The target is the P2X purinoreceptor 7 intracellular domain-containing protein from Pteriomorphia.

Target sequence, possibly a single domain: HRGDEAADALSERERILETRIEGMTDEERKDLLLKAGKKHPSLFMELIERVPHGGYHPQPGATSPNWCSCMKCREMPTAVERVCCGRPPNSCQSDLPDFRLLVLDELVLQMAQLYRQDVLALPVDDDYNKGKRHAAYRQFILWHHGRLGIGVRRVIPSCCVWAIRDKFPDQFGQYHGFVPSRLG

Starting minibinder: MESLREYLKRRGKYRALLAYRQLKKSLPDKIPKILEFFLRQQGGDSYSDQISHIKREIERAERLSDGDEESEEYIEYLRMQLEILERMKREE

Predicted structure:
């Protein structure tokens, strides 16, 4: 069958390529990638945008940072984001029933998104998980700080940020992080 | 003559009714807490203004209602919001 022969040939080329790449030094791999990028820039940029870069992607269950008292925080890329909820172990804000209900529950987040679309006439996010994360961040701010004044921004503790990201992960690990001029 | 369902779709409120229905199925004991949270995020308006608005919406829903289950459900949703707003105003 025509499709089977093409698939076999592709498989063999992939095996050869993998073997050759594994035999290179890190410097040789870097040089090859740069050359390939120069030769096929559109395709290469498309592929490289799918690789996590510039972001910090700590694993669930990693040892908590030294600035964490609740034992649920993970490292963050900037100093302003290295914030703990301040609660003791077993009492983390991300484990509170109200956090789970108001910040993580998909149906509650759907209603929050509908309110934003219908009442505030604001645009919708084009990615499901990104939309849920944005709704969750807004729900956290409202729950913890109430309605903030114009230009007032608050950082969300690392433990709560990662609880939200764990439930609504980005497919490529691309997270924007805290921007002092807005939350939301 | 516009039905309540047609009114809700025209005003972009029908999906909120469907979400309320889903909450009744999955989280019925949490609905007052969830609705209170959403009502607190209403920007700019005093509770008195919000109460006046909800009362007008209830009157409109009662006028447009055919007495069907869906209409009664929407009126129930509005009356829960009114009760919560009146409580929050008293606690102000």
């Amino acid at each position: 069958h025509r499709g089977d022969e093409a698939a076999d040939a592709l498989s063999e080329r992939e095996r050869i390529l993998e073997t050759r790449i594994e035999g290179m030094t890190d410097e040789e791999r870097k040089d090859l990638l740069l050359k390939a990028g120069k030769k096929h820039p559109s395709l290469f940029m498309e592929l490289i945008e799918r690789v996590p870069h510039g972001g910090y992607h700590p694993q669930p269950g990693a040892t908590s940072p030294n600035w964490c008292s609740c034992m649920k925080c993970r490292e963050m890329p900037t100093a302003v984001e290295r914030v703990c909820c301040g609660r003791p172990p077993n009492s983390c804000q991300s484990d509170l029933p109200d956090f789970r209900l108001l910040v993580l529950d998909e149906l509650v987040l759907q209603m929050a998104q509908l309110y934003r679309q219908d009442v505030l006439a604001l645009p919708v996010d084009d990615d499901y998980n990104k939309g849920k994360r944005h709704a969750a961040y807004r729900q956290f701010i409202l729950w913890h700080h109430g309605r903030l004044g114009i230009g007032v921004r608050r950082v969300i503790p690392s433990c709560c940020v990662w609880a939200i990201r764990d439930k609504f992960p980005d497919q490529f690990g691309q997270y924007h992080g805290f921007v002092p001029s807005r939350l939301g | 003559m516009e039905s309540l369902r047609e009114y809700l779709k025209r005003r972009g409120k029908y999906r909120a009714l469907l979400a309320y229905r889903q909450l009744k199925k999955s989280l019925p004991d949490k609905i007052p807490k969830i609705l209170e949270f959403f009502l607190r995020q209403q920007g700019g308006d005093s509770y008195s203004d919000q109460i006046s608005h909800i009362k007008r919406e209830i009157e409109r829903a009662e006028r447009l209602s055919d007495g069907d289950e869906e209409s009664e459900e929407y009126i129930e949703y509005l009356r829960m919001q009114l009760e919560i707003l009146e409580r929050m105003k008293r606690e102000e």

All structures and binding outcomes here are predictions, with no laboratory measurements behind them.

## Trial 1: Q41I

Q41I replaced a glutamine in the binder's second helix that lay against the target's Tyr115 and Leu142. Predicted affinity fell, and the starting design remained the baseline. The variant could not be placed reliably on the target. A short, branched isoleucine may lack the reach and polar tip that suit this position.

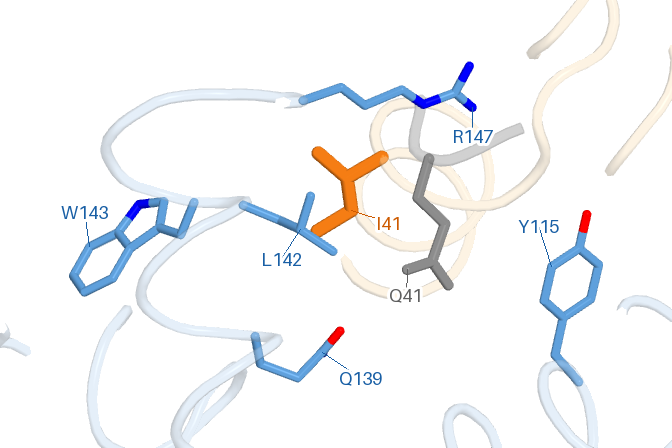
Q41I near target Tyr115, Leu142 and Trp143, with the old side chain in gray, the new one in orange and target residues in blue. These views use one predicted model apiece and draw its polar contacts as dashes; the discussion ignores those that don't recur across predictions.

## Trial 2: L23F

In the binder's first helix, L23F enlarged a leucine that touched the target's Leu107 and Met111. By the model, this design was less likely to bind, and it was dropped. No dependable binding arrangement emerged. Phenylalanine is also hydrophobic, so its bulk and rigid shape are the likelier problem.

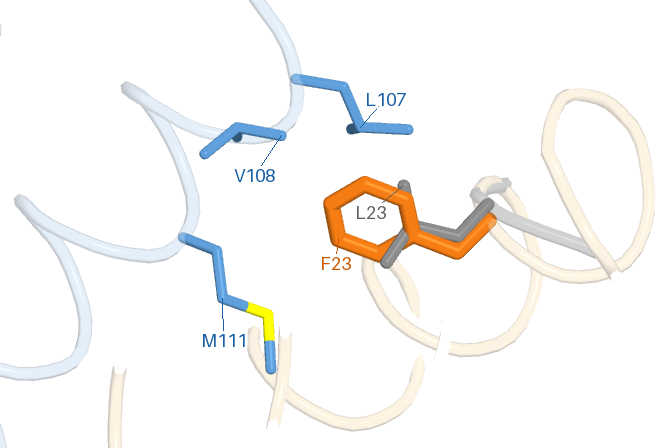
L23F beside target Leu107, Val108 and Met111.

## Trial 3: F37W

F37W altered a second-helix phenylalanine nestled among the target's Leu102, Gln139, Leu142 and Trp143. The modelled interface deteriorated sharply, leaving the baseline as it was. The binder's position became uncertain, perhaps because a site that accommodates a phenyl ring has too little room for tryptophan's fused rings.

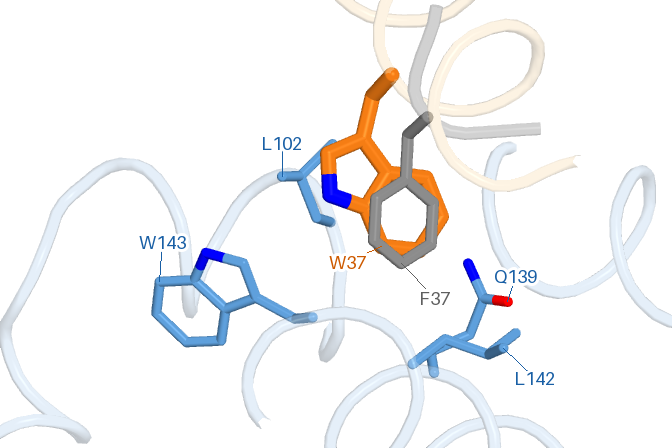
F37W among target Leu102, Gln139, Leu142 and Trp143.

## Trial 4: G12I

G12I added a side chain in the first helix, where glycine only grazed the target's Asp118. Predicted affinity rose, and this design became the baseline. Ile12 rested against Asp118, which also gained a salt bridge from the binder's Arg11, while binder Gln42 lost its hydrogen bond to target Tyr115. Isoleucine probably filled unused space, and replacing a flexible glycine may also have steadied the helix.

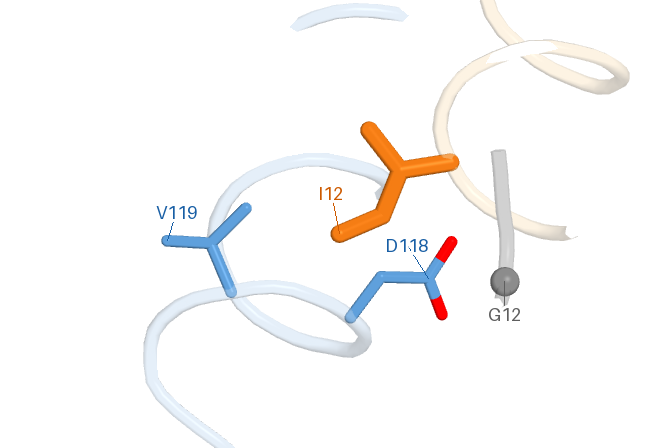
G12I next to target Asp118 and Val119.

## Trial 5: R11I+R15I

R11I+R15I removed first-helix arginines that both formed salt bridges with the target's Asp118; Arg15 also lay along target Leu114. Predicted affinity fell steeply, and neither change was kept. The model found no convincing placement. Taking away Asp118's positive partners is a plausible cause, though the cost cannot be assigned to either change alone.

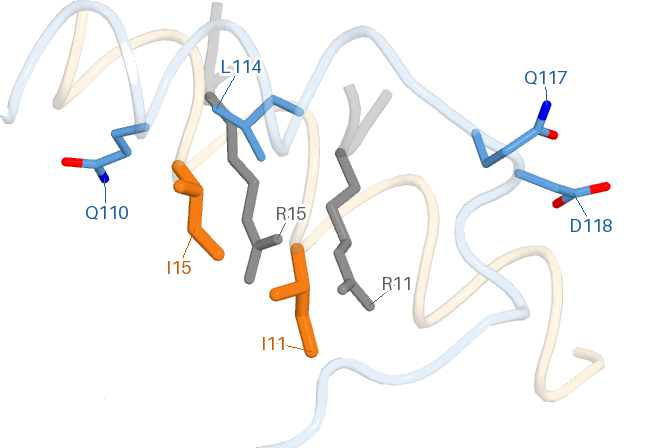
R11I+R15I with target Leu114, Gln117 and Asp118.

## Trial 6: Q42I

Q42I changed a binder loop residue that now only brushed the target's Tyr115 and Arg147. The modelled interface deteriorated, so glutamine stayed. There was no reliable complex to inspect, and such faint contacts do not explain the loss. The loop may simply accommodate a flexible polar residue more readily.

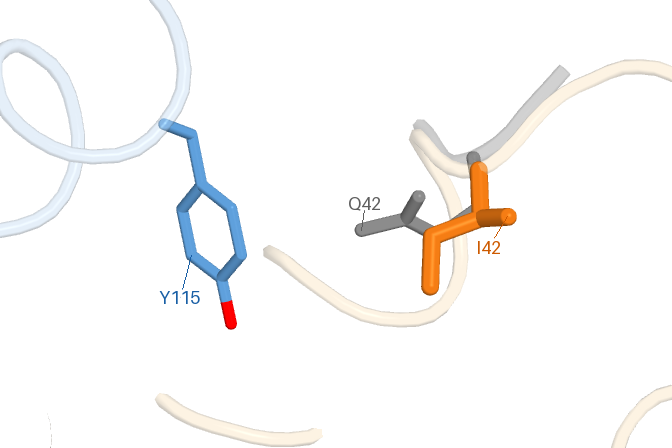
Q42I near target Tyr115.

## Trial 7: R15W

R15W put tryptophan in place of the first-helix arginine that touched target Leu114 and paired with target Asp118. The model judged binding less likely, and the baseline held. Trp15 contacted the target's Met111, Leu114 and Tyr115 and hydrogen-bonded to the Met111 backbone. However, this position's salt bridge disappeared and binder Ile12 left Asp118, losses that may have outweighed the added aromatic surface.

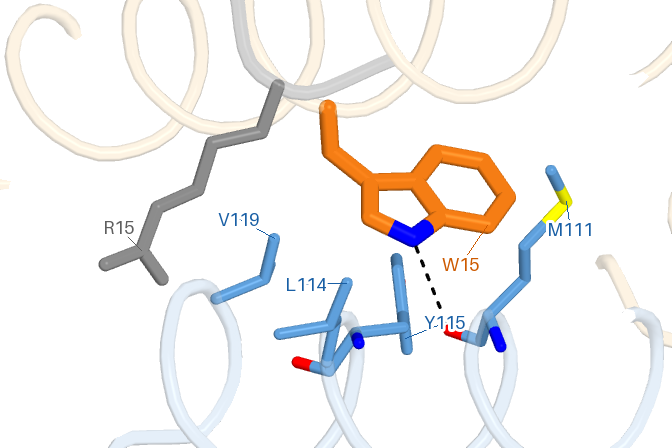
R15W with target Met111, Leu114 and Tyr115, the old binder laid onto the new pose.

## Trial 8: R11Y+F38D

R11Y+F38D replaced the binder's Arg11, a salt-bridge partner of target Asp118, and its second-helix Phe38, which covered target Val108, Met111 and Ala112. Predicted affinity fell greatly, and the pair was discarded. No trustworthy complex was predicted. Burying aspartate against a nonpolar patch would be costly, but the missing arginine could also have contributed.

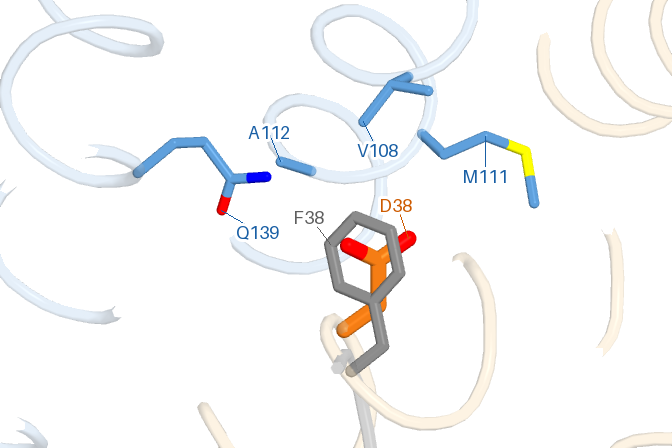
F38D facing target Val108, Met111 and Ala112.

## Trial 9: I34W

I34W enlarged a second-helix isoleucine in contact with the target's Leu101, Val108 and Met111. The variant was far less likely to bind, by the model, and was set aside. Its placement was unresolved. Tryptophan was probably too large to fit between these hydrophobic residues without pushing the helices apart.

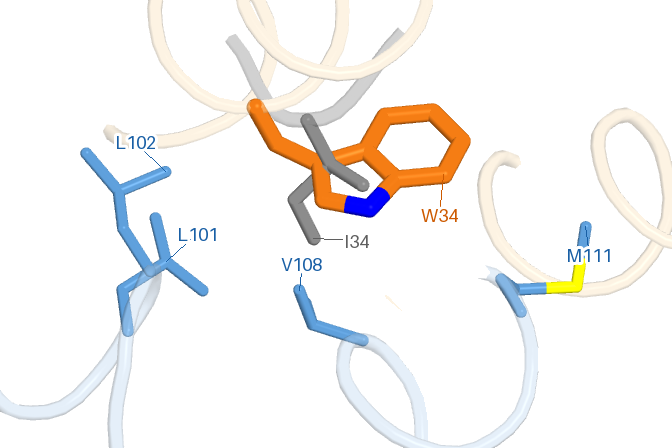
I34W among target Leu101, Val108 and Met111.

## Trial 10: I34L

I34L exchanged the same isoleucine, touching target Leu101, Val108 and Met111, for its isomer. Predicted affinity fell, and Ile34 was retained. Leu34 kept Leu101 and Val108 but lost Met111, which the binder's Tyr77 now touched. Binder Lys13 replaced Arg11 and Arg15 as the salt-bridge partner of target Asp118. Moving a branch point seems to have been enough to rearrange distant contacts unfavorably in this baseline.

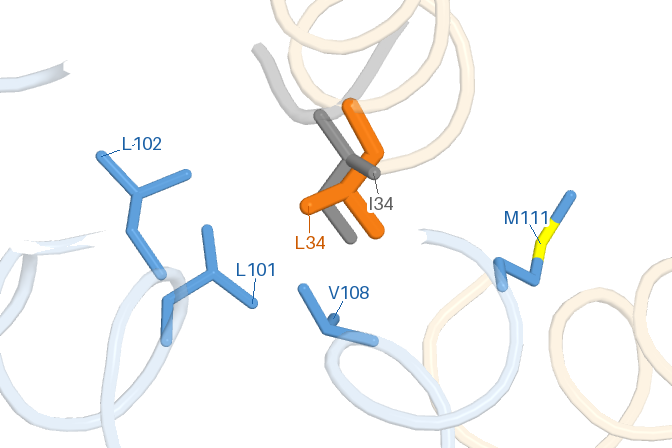
I34L with target Leu101, Val108 and Met111.

## Trial 11: I34L+F38Y

I34L+F38Y changed neighboring turns of the second helix. Both old residues touched target Val108 and Met111, with Ile34 also reaching target Leu101 and Phe38 target Ala112. The modelled interface deteriorated severely, and the baseline stood. The binder had no well-defined position. Since I34L alone cost less, tyrosine's hydroxyl probably added crowding or unsatisfied polarity at a nonpolar surface.

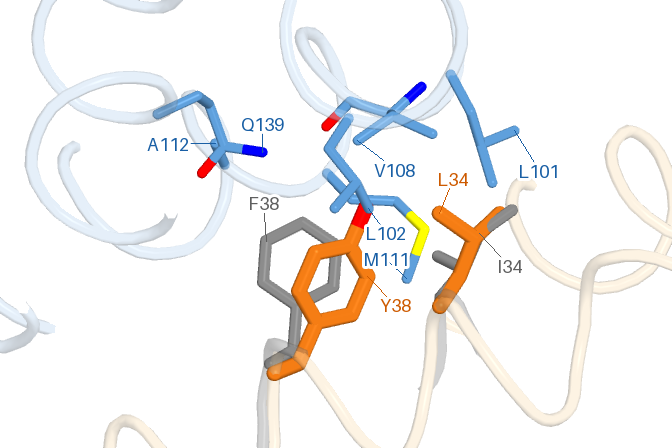
I34L+F38Y near target Leu101, Val108, Met111 and Ala112, the variant laid onto the earlier design's pose.

## Trial 12: F38L

F38L substituted leucine for the binder's ring over target Val108, Met111 and Ala112. Predicted affinity rose substantially, making this the new baseline. The binder shifted, and Leu38 settled against the target's Met111 and Tyr115.

In the first helix, Ile12 gained target Leu114 and Gln117, and Lys13 met target Asp118 as Arg11 and Arg15 lost their salt bridges to it. A smaller side chain that remained nonpolar, unlike aspartate or tyrosine, may have let both helices seat more comfortably.

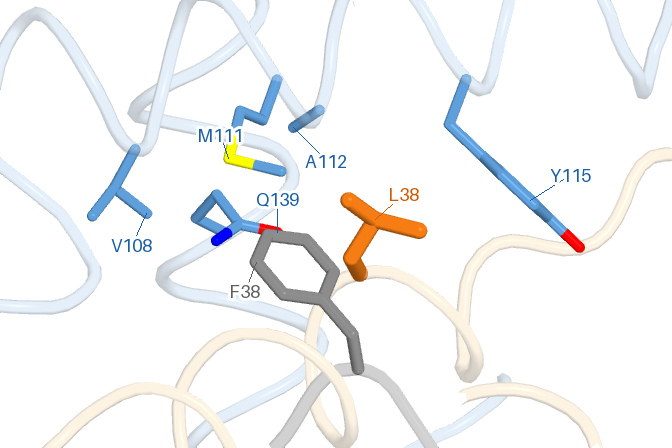
F38L with target Val108, Met111, Ala112 and Tyr115.

## Trial 13: I34L+Q42E

I34L+Q42E altered the binder's Ile34, now touching target Leu101 and Val108, and its loop residue Gln42, in marginal contact with target Leu120. Predicted affinity was essentially unchanged, and the baseline was kept. Both new residues reproduced the old contacts. Leucine may have been tolerated this time because position 34 had no Met111 contact left to lose, although compensation by Q42E cannot be excluded.

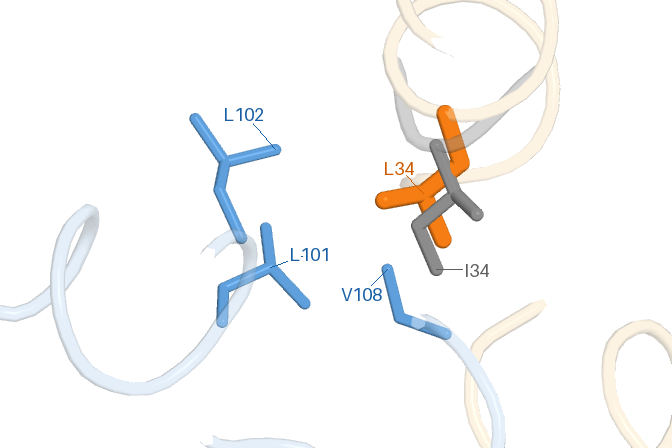
I34L beside target Leu101, Leu102 and Val108.

## Trial 14: L27G+K30R

L27G+K30R changed a loop leucine that skimmed target Leu101 and Asp105, and a second-helix lysine resting on Leu101. By the model, binding became less likely, so neither was adopted. Arg30 kept the Leu101 contact and added a salt bridge to Asp105, while Gly27 made no consistent contact. A looser loop may have outweighed the new charge pair, but the changes were not tested separately.

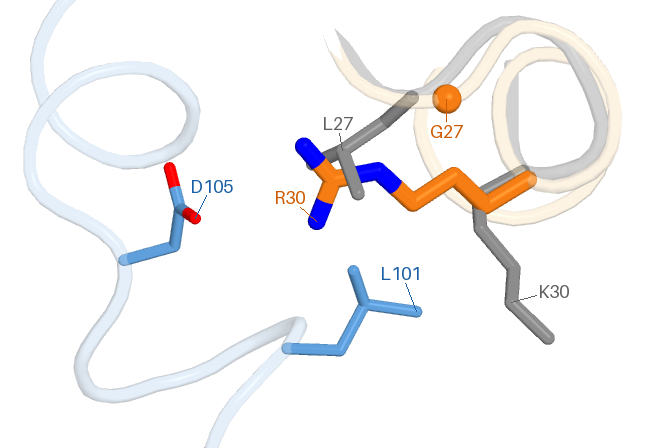
L27G+K30R near target Leu101 and Asp105.

## Trial 15: L39Y

L39Y replaced a second-helix leucine lying against the target's Tyr115. The modelled interface deteriorated, and leucine stayed. Tyr39 still touched Tyr115, but the binder's Leu38 no longer did, suggesting that the larger ring disturbed its neighbor's packing.

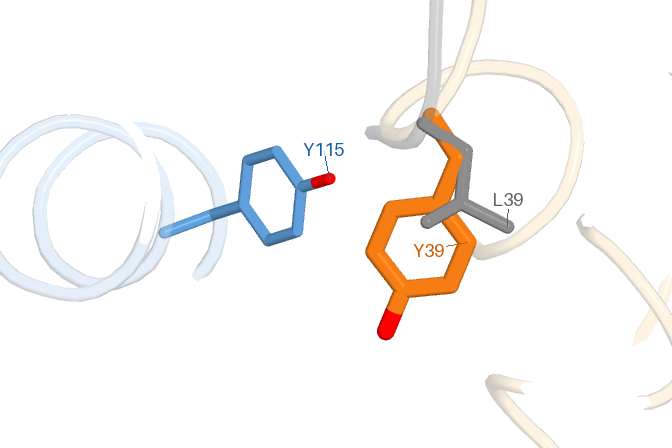
L39Y beside target Tyr115.

## Trial 16: Q81Y

In the binder's fourth helix, Q81Y replaced a glutamine that scarcely reached target Tyr115. Predicted affinity fell markedly, and the change was dropped. Tyr81 made only glancing contact with target Met111, and binder Leu38 again lost Tyr115. That recurrence suggests the Leu38 contact matters, though it does not explain why this fall was larger.

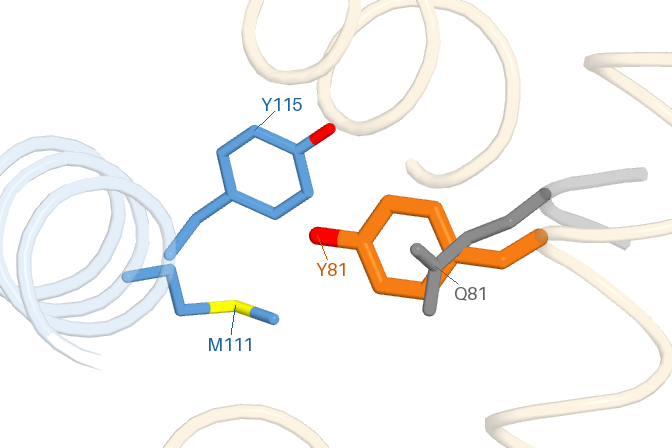
Q81Y with target Met111 and Tyr115.

## Trial 17: A19T+L27H

A19T+L27H changed a first-helix alanine touching target Met111 and the loop leucine at the edge of target Leu101 and Asp105. The modelled interface improved, and both changes entered the baseline.

Thr19 lay against the target's Leu107, Gln110 and Met111 and hydrogen-bonded to Gln110. His27 rested on Leu101 and hydrogen-bonded to Asp105. Elsewhere, binder Leu23 gained target Val108, and binder Gln42 took over from binder Gln50 in hydrogen bonding to target Tyr115. Both new residues combined packing with a matched polar group, which probably helped, but neither can be credited alone.

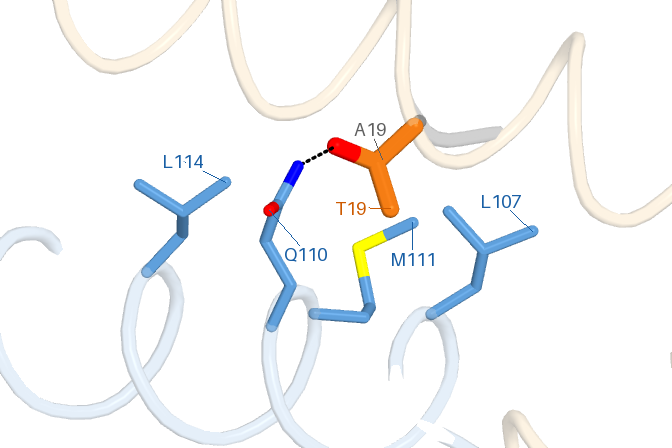
A19T among target Leu107, Gln110 and Met111.

## Trial 18: K13H

K13H replaced the first-helix lysine that lay against target Asp118 and formed a salt bridge with it. Predicted affinity fell, so Lys13 remained. His13 hardly reached Asp118, probably because histidine is shorter and mostly uncharged. The binder's Tyr77 and Gln81 gained hydrogen bonds to target Tyr115, but its Gln42 and Arg40 lost theirs to Tyr115 and the target's Leu142 backbone, respectively.

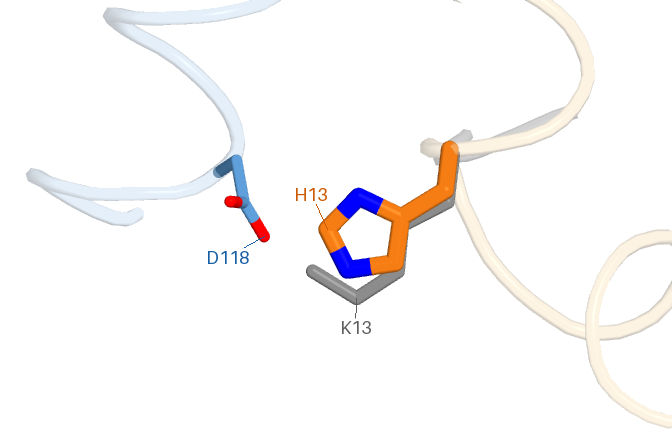
K13H next to target Asp118.

## What the target wants

The best design by prediction came from trial 17. It carried G12I+A19T+L27H+F38L, had a confidently modelled interface, and was predicted to be far more likely to bind than the start.

Final sequence: MESLREYLKRRIKYRALLTYRQLKKSHPDKIPKILEFLLRQQGGDSYSDQISHIKREIERAERLSDGDEESEEYIEYLRMQLEILERMKREE

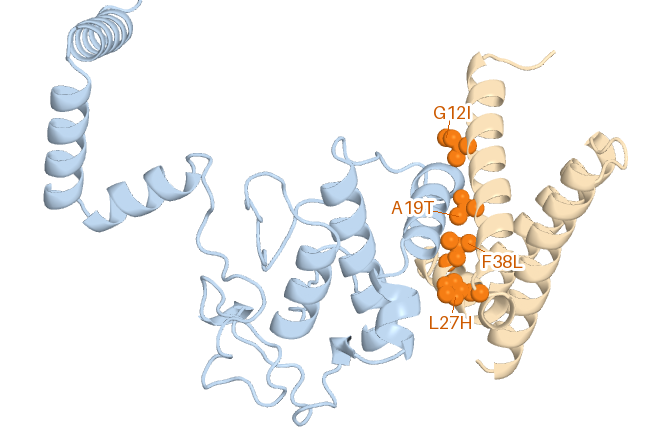
The whole final complex, with the target in pale blue, the binder in pale orange and side chains that differ from the start as orange spheres.

The predictions favor two binder helices that cover the target's hydrophobic surface with moderately sized side chains. Binder Leu23 suits target Leu107, Val108 and Met111; binder Ile34 suits target Leu101 and Val108; and binder Phe37 fits target Leu102, Leu142 and Trp143. Leucine at binder position 38, against target Met111 and Tyr115, gave the largest predicted gain. Isoleucine in place of glycine at position 12 also helped, ending up beside target Leu114, Gln117 and Asp118.

Around that core, the model favors matched polar groups: a long, positive side chain such as binder Lys13 for target Asp118, and binder Thr19 and His27, supported only as a pair, for target Gln110 and Asp105. Glutamine suits binder positions 41 and 42, where it hydrogen-bonded to the target's Ala112 backbone and to Tyr115, respectively.

The predictions argue against larger aromatic residues at binder positions 15, 23, 34, 37, 39 and 81, against isoleucine at 41 or 42, and probably against charge or a hydroxyl at 38. They favor judging each new contact by what it displaces, with particular care for the charge pairing at target Asp118 and the packing of binder Leu38 against target Tyr115.